The binder covered a sheet of strands and its neighbouring loops on a bacterial DUF3168 domain-containing protein, a surface where tryptophans, histidines and aliphatic side chains lay among glutamines and acidic residues. All the structures and binding outcomes described here were predicted by a computer model, and none was measured.

The target sequence: MTQLSVAQNLYTMLTGSTALMAKIKGVYDVVPENTAGPYIAIGQLQSLRGRLLSDNERAWYADIHIWSSYQGRKEVLEIADLISPVIPPGWFAEELTVIQDPSGWYHGVLTLKGYDR

The starting design, a 78-residue minibinder: RRRKLSLEEKEEEALAIIERLAAEAAANGSTSMFDRGYKELYRALSELFNGNFYEIRRFLEKFVAMYKRLRRELRRRR

Structure prediction before any mutation:
């Protein structure tokens, strides 16, 4: 697996979910100016370091950023729940971090972990 | 006040702040200061980018990625 192939796969899995896409404005690499929430940013800066694990397998980490202007954690949690069913085979959700951003938005970070064969 | 910075200079300064926060966490052997670091970074980014949400969020995302990587490394050294 390469960084590009992982990014493309994540984009395809997210945009292929009708339920998820009905709840968000879009999935972005470069977020348009004044984009309304909620939306997902994948970013080209995810560094996948499969050789960081102590096991015999390489692991990959991918962070999915959820930005929400809803006042409270509910919308981020609902969006994260919609991502879980469409995670590719061999990957799983390791952690969800929810930050109340100083802007008043909520910043969710859903960390996916995957193994290279 | 200071001279106007180019976009490249602002980006370099934002990354330098992230690296400083990472170095402090590594020196302490702990990521317990994440929330304070996030807020400190937000304030600096807001000043650097004059409230441009795209640039601010882009670097906050980089900070979270760095924090999570450091936390994984610290846990492996247990």
């Amino acid at each position: 697996m390469t960084q590009l192939s992982v990014a493309q796969n994540l984009y395809t899995m997210l945009t292929g979910s009708t339920a998820l896409m009905a709840k968000i404005k879009g999935v972005y690499d470069v977020v348009p100016e004044n984009t309304a929430g909620p939306y997902i940013a994948i970013g080209q800066l995810q560094s996948l370091r499969g050789r960081l694990l102590s096991d015999n397998e390489r692991a990959w980490y991918a962070d999915i950023h959820i930005w929400s202007s809803y006042q409270g954690r509910k919308e981020v949690l609902e969006i994260a729940d919609l991502i879980s069913p469409v995670i590719p085979p061999g990957w799983f959700a390791e952690e969800l971090t929810v930050i109340q951003d100083p802007s008043g938005w909520y910043h969710g970070v859903l960390t996916l972990k995957g193994y290279d064969r | 006040r200071r001279r106007k910075l180019s976009l490249e200079e602002k980006e370099e300064e934002a990354l330098a702040i992230i690296e400083r926060l990472a170095a402090e966490a590594a020196a302490n052997g702990s990521t317990s200061m994440f929330d304070r670091g996030y807020k400190e970074l937000y304030r600096a980014l807001s000043e650097l980018f004059n409230g441009n949400f795209y640039e601010i969020r882009r670097f906050l995302e980089k900070f979270v990625a760095m924090y999570k990587r450091l936390r994984r490394e610290l846990r492996r050294r247990r």

The binder's second helix lay against the target's Ile99, Asp101 and the loop that followed them. Its third helix crossed the sheet, running from the target's Val31 past Trp67 and His65 to Glu95 and Tyr61.

The first mutant put threonine in place of Leu60, in the third helix, and gave a predicted gain. Leucine had only grazed the target's Trp67 and Asp101, and threonine grazed these and His107. A smaller, polar side chain may have suited those partly polar surroundings, though such light contacts explained little. Elsewhere, the binder's Tyr54 traded the target's Val30 for Glu33 and Arg76 reached the target's Leu48, while Lys68 and Arg71 lost their bonds to the target's Thr111 and Glu95, respectively. Thr60 was carried forward.

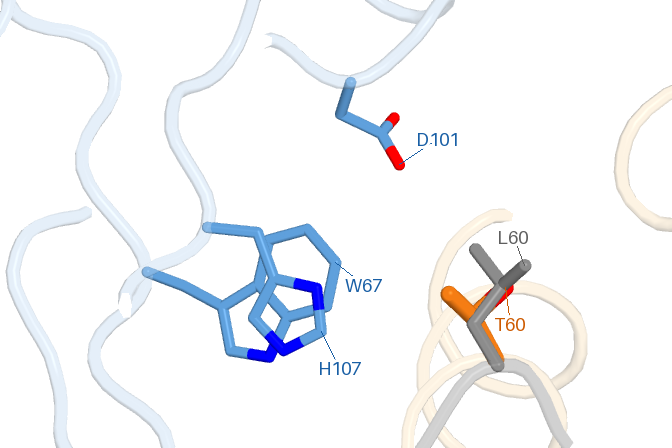
Threonine (orange) in place of Leu60 (gray), with the target's Trp67, Asp101 and His107 in blue. Only one of the repeated predictions is pictured each time, with dashes for its possible hydrogen bonds; some don't hold up in repeat predictions, and the text doesn't count them.

Serine in place of Glu61 brought a large predicted loss against the best design so far. From the third helix, glutamate had rested on the target's His65 and hydrogen-bonded to Trp67. Serine kept the histidine contact but lost the bond, probably because it was too short to reach the indole NH. Glu61 stayed.

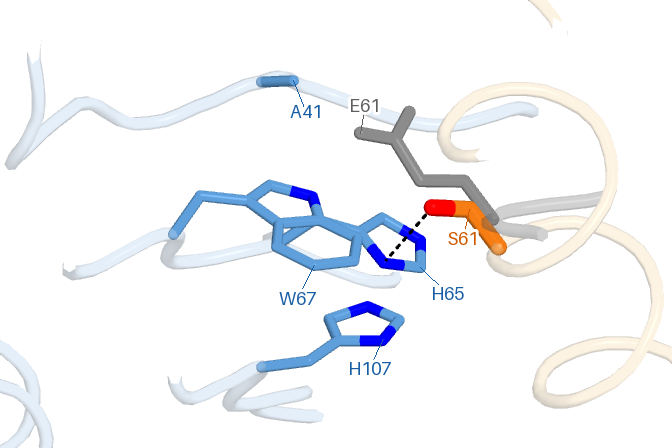
Serine in place of Glu61, with the target's Ala41, His65, Trp67 and His107.

Leucine in place of Met33 left predicted binding about the same. Neither side chain made a lasting contact with the target from this second-helix position, and methionine was retained.

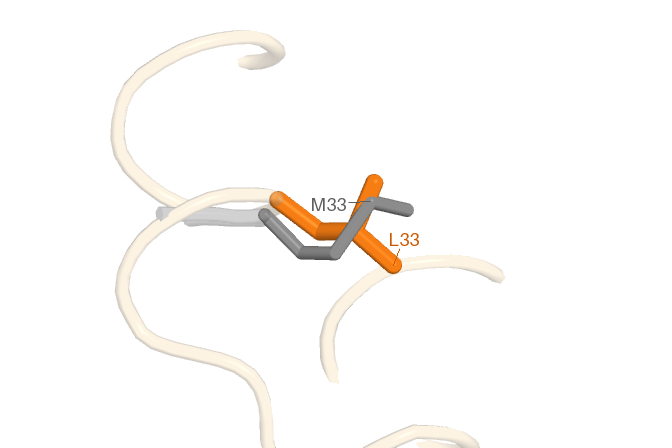
Leucine in place of Met33, with no target residue near enough to draw.

Glutamine in place of Arg78 was expected neither to help nor to hurt. At the binder's C-terminal tip, neither residue engaged the target steadily, so the charge seemed to matter little. The change was not kept.

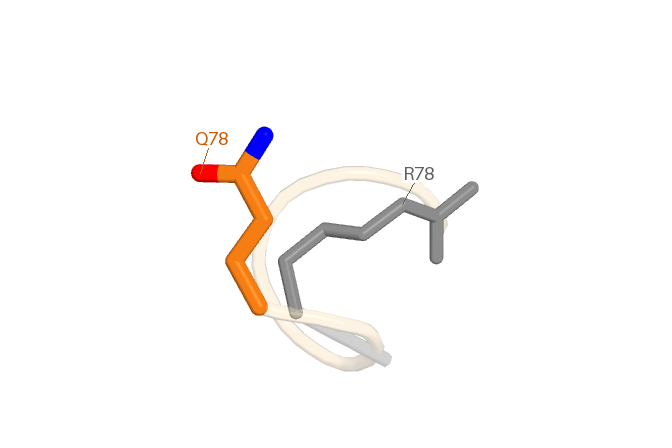
Glutamine in place of Arg78, with no target residue close enough to show.

With histidine in place of Arg76, the prediction hardly moved. Arginine, late in the third helix, had lain against the target's Leu48 and hydrogen-bonded to the backbone of Arg49. Histidine kept Leu48 and exchanged that bond for contact with the target's Arg51, while the binder's Arg57 lost its hydrogen bond to the target's Tyr39. Arg76 remained.

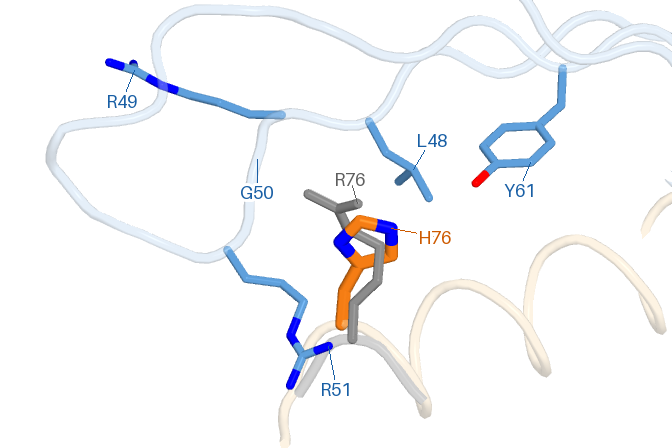
Histidine in place of Arg76, with the target's Leu48, Arg49 and Arg51.

Methionine in place of Ala65, midway along the third helix, made no real difference to predicted binding. Alanine had touched the target's Gln44, and methionine spread onto Gly43 and Asp63 as well, while the binder's Lys68 lost its hydrogen bond to the target's Thr97. Extra nonpolar bulk apparently earned little on this polar patch, and it was not adopted.

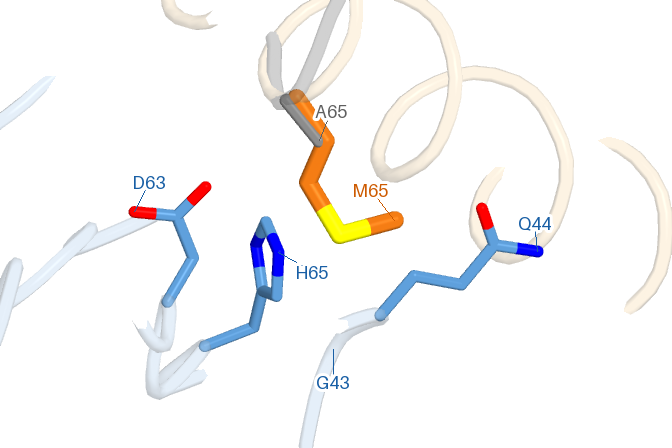
Methionine in place of Ala65, with the target's Gly43, Gln44, Asp63 and His65.

Isoleucine in place of Phe34 was predicted to weaken binding. The phenyl ring had extended from the second helix onto the target's Ile99, which the new side chain only brushed. A shorter, β-branched residue probably covered that hydrophobic spot less well. New contacts from the binder's Tyr42 and Lys68 to the target's Asp101 and Thr111 did not compensate, and Phe34 stayed.

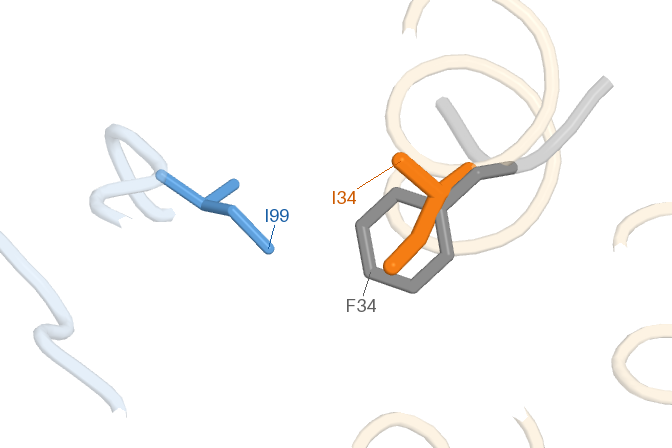
Isoleucine in place of Phe34, with the target's Ile99.

Asparagine in place of Lys39 was neutral in the prediction. Both residues merely skimmed the target's Pro102 from the second helix. The binder's Lys68 lost its bond to the target's Thr97 without evident cost, and Lys39 was retained.

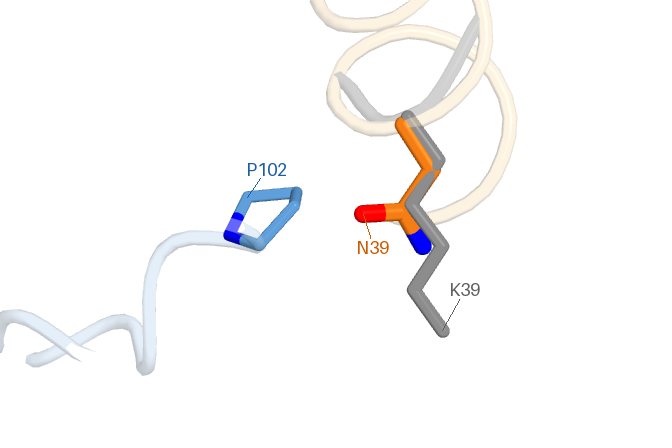
Asparagine in place of Lys39, with the target's Pro102.

Leucine in place of Phe34 gave neither a predicted gain nor a loss. Unlike isoleucine, it sat against the target's Ile99 as the ring had, suggesting that hydrophobic reach mattered more than aromaticity. The binder's Tyr42 shifted from the target's Ser103 to Asp101, and Lys68 bonded to the target's Thr111. The design kept phenylalanine.

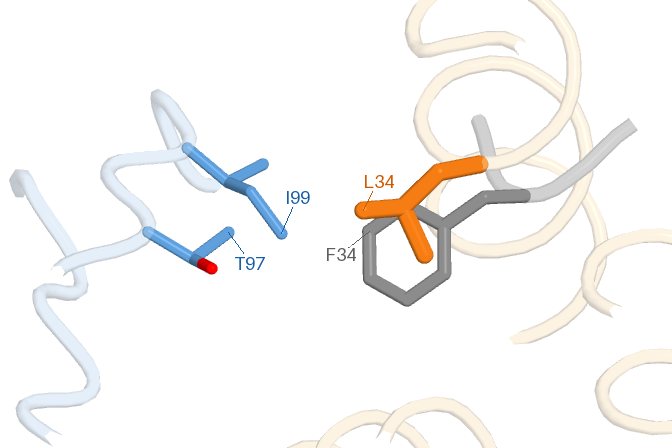
Leucine in place of Phe34, with the target's Thr97 and Ile99.

A mutant with tyrosine in place of Glu73 was expected to bind about as well as the best design so far. Glutamate, in the third helix, had made only glancing contact with the target's Gln46 and Leu48, and the ring found no steady partner. It was set aside.

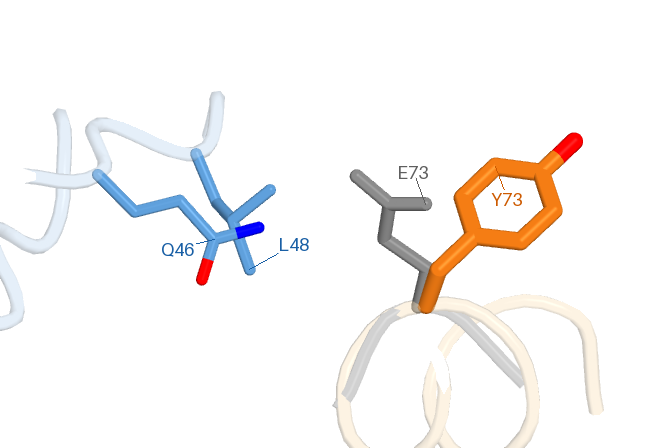
Tyrosine in place of Glu73, with the target's Gln46 and Leu48.

Leucine in place of Arg57 was predicted to weaken binding sharply. This third-helix arginine had lain against the target's Trp67 and Trp105 and hydrogen-bonded to Tyr39. Leucine held only Trp67, although the binder's Phe53 picked up the target's Trp105. Since the Tyr39 bond had vanished harmlessly in the His76 mutant, the likelier cause was the removal of a long, cationic side chain from the tryptophan rings. Arg57 stayed.

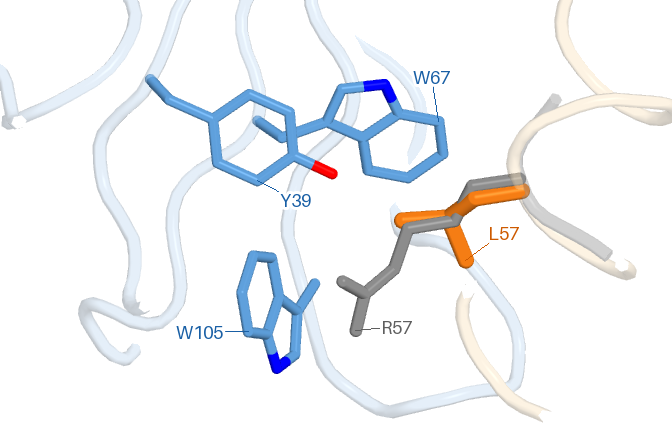
Leucine in place of Arg57, with the target's Tyr39, Trp67 and Trp105.

Lysine in place of Arg76 left the prediction essentially level. It preserved the hydrogen bond to the backbone of the target's Arg49 but gave up Leu48, the reverse of what histidine had done. Neither contact seemed indispensable alone, and arginine was kept.

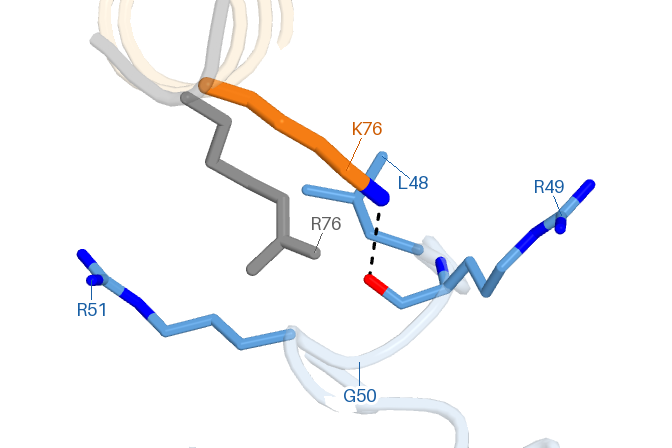
Lysine in place of Arg76, with the target's Leu48, Arg49, Gly50 and Arg51.

Putting lysine in place of Glu73 had no appreciable predicted effect. The faint contact with the target's Gln46 persisted and that with Leu48 disappeared, as did the bond from the binder's Lys68 to the target's Thr97. The position appeared indifferent to charge and remained glutamate.

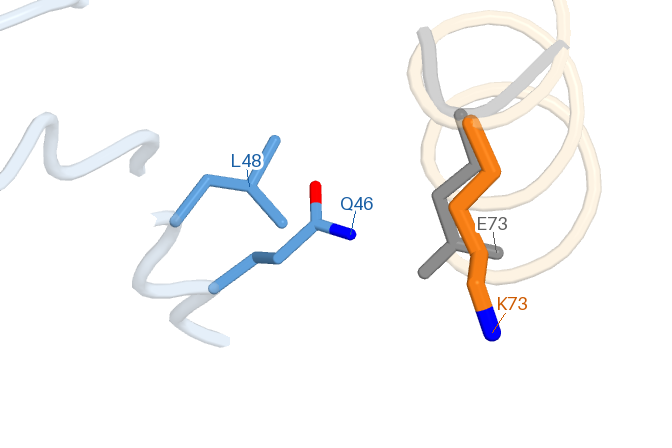
Lysine in place of Glu73, with the target's Gln46 and Leu48.

Tryptophan in place of Tyr38, in the second helix, was expected to hurt binding badly. Tyrosine had nestled against the target's Ile99, Asp101 and Pro102, hydrogen-bonding to both Asp101 and His107. Tryptophan kept Ile99, Pro102 and the Asp101 bond, but touched His107 without bonding to it. A hydroxyl can both donate and accept, whereas an indole NH only donates, which together with the added bulk may explain the loss. A new bond from the binder's Tyr54 to the backbone of the target's Val31 did not rescue the mutant, and Tyr38 stayed.

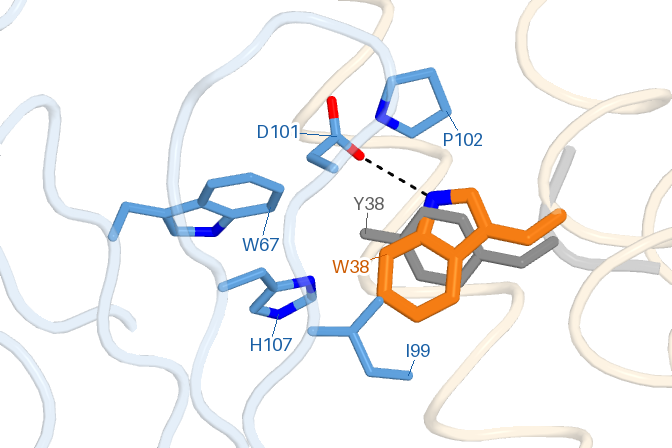
Tryptophan in place of Tyr38, with the target's Ile99, Asp101, Pro102 and His107.

Tyrosine in place of Phe34 produced a predicted loss. The ring still lay on the target's Ile99 and even added a hydrogen bond to His107. Meanwhile the binder's Lys68 left the target's Thr97 and Val109 for Thr111, and its Met33 and Val64 met the target's Val109 and His65, respectively. These contacts offered no clear explanation, though partly burying a hydroxyl may have cost more than its bond returned. The change was dropped.

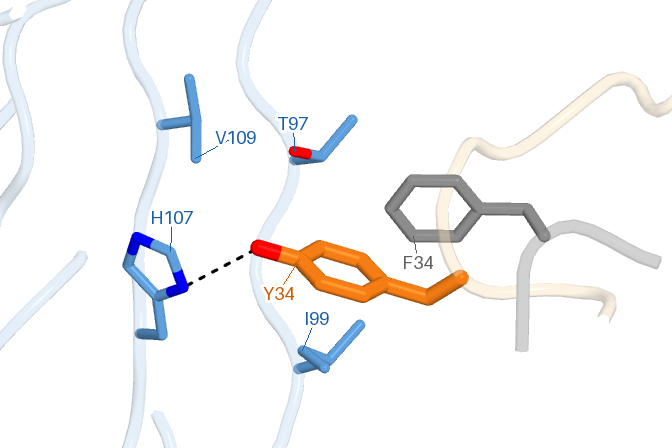
Tyrosine in place of Phe34, with the target's Thr97, Ile99, His107 and Val109.

Aspartate in place of Ala65 was predicted to strengthen binding. Where alanine had simply touched the target's Gln44, aspartate also lay against Gly43 and hydrogen-bonded to the Gln44 backbone and to His65. Nearby, the binder's Val64 met the target's His65 and its Arg69 engaged the target's Gln44 and Gln46, although Lys68 lost its bond to the target's Thr97. Because methionine had added contact here without benefit, the hydrogen bonds probably made the difference, outweighing the like charge of the target's nearby Asp63. Asp65 joined Thr60 in the best design so far.

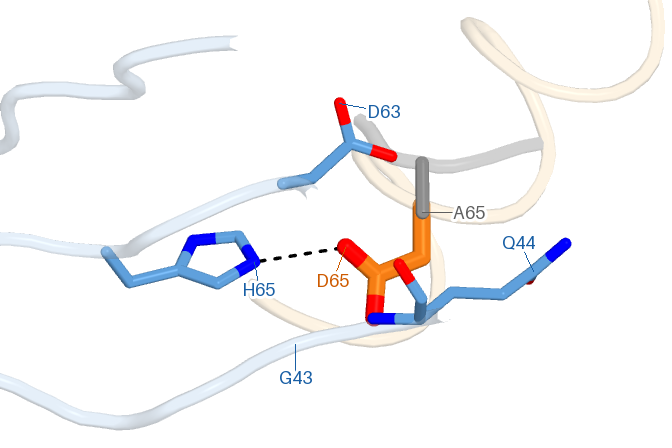
Aspartate in place of Ala65, with the target's Gly43, Gln44, Asp63 and His65.

On that background, leucine in place of Lys68 left expected binding much as it was. The third-helix lysine had formed a salt bridge with the target's Glu95 and rested on Val109, whereas leucine leaned on Asp63. New hydrogen bonds from the binder's Asp65 backbone and Arg69 to the target's Gln44 may have offset the missing bridge. Lysine was retained.

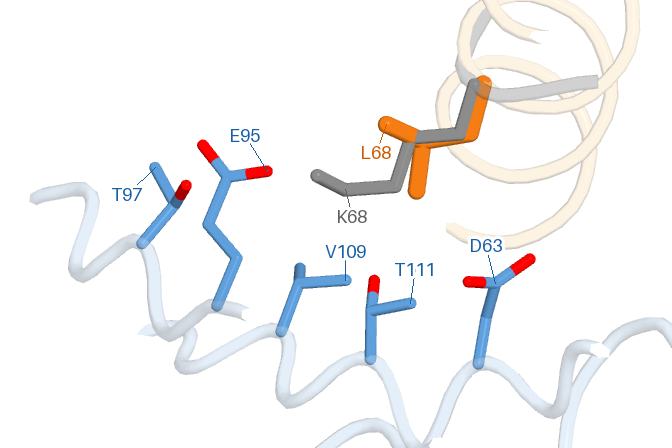
Leucine in place of Lys68, with the target's Asp63, Glu95 and Val109.

Alanine in place of Arg69 was predicted to be neutral. Trimming this third-helix side chain removed its packing against the target's Gln44 and Gln46, but the hydrogen bond from the binder's backbone to Gln46 survived. The side chain therefore seemed to contribute little, though it stayed in the design.

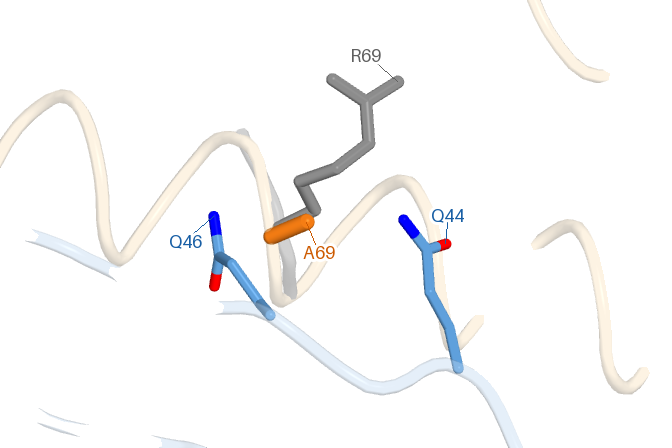
Alanine in place of Arg69, with the target's Gln44 and Gln46.

With histidine in place of Tyr54, predicted binding was again about the same. Tyrosine, early in the third helix, had lain on the target's loop at Pro32 and Glu33, and histidine settled on Val31 and Glu33. The loop seemed to accommodate either ring, and tyrosine remained.

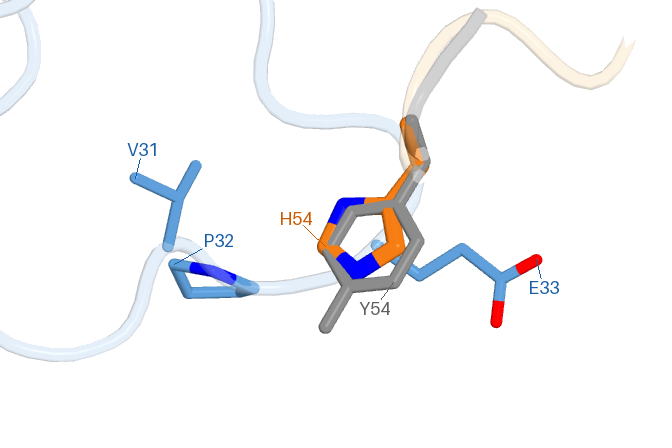
Histidine in place of Tyr54, with the target's Val31, Pro32 and Glu33.

The best design overall carried threonine in place of Leu60 and aspartate in place of Ala65. It showed a predicted gain over the start, and its interface was modelled with confidence.

Its sequence: RRRKLSLEEKEEEALAIIERLAAEAAANGSTSMFDRGYKELYRALSELFNGNFYEIRRFTEKFVDMYKRLRRELRRRR

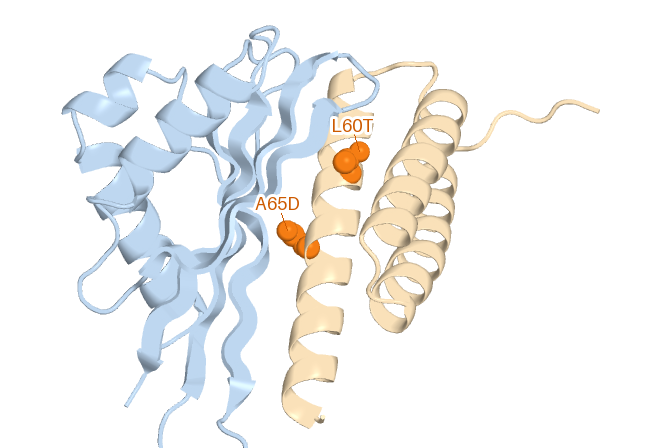
The final complex, with the target pale blue, the binder pale orange and the changed side chains, Thr60 and Asp65, as orange spheres.

Taken together, the predictions favored a binder anchored by Tyr38, Arg57 and Glu61: a phenol bonding to the target's Asp101 and His107, a long cation across its Trp67 and Trp105, and a carboxylate able to reach its Trp67. Each was tested with only one replacement, but a bulkier ring at 38, a nonpolar residue at 57 and a short one at 61 all brought large predicted losses.

Around those anchors, the predictions preferred threonine to leucine at binder position 60, and a short hydrogen-bond acceptor, aspartate, at 65, facing the target's Gln44 backbone and His65. Binder position 34 did best with phenylalanine or leucine on the target's Ile99, with β-branched isoleucine and hydroxyl-bearing tyrosine the residues to avoid. Binder positions 33, 39, 54, 68, 69, 73, 76 and 78 tolerated what was tried, and simply adding bulk at 65 or 73 brought no predicted benefit.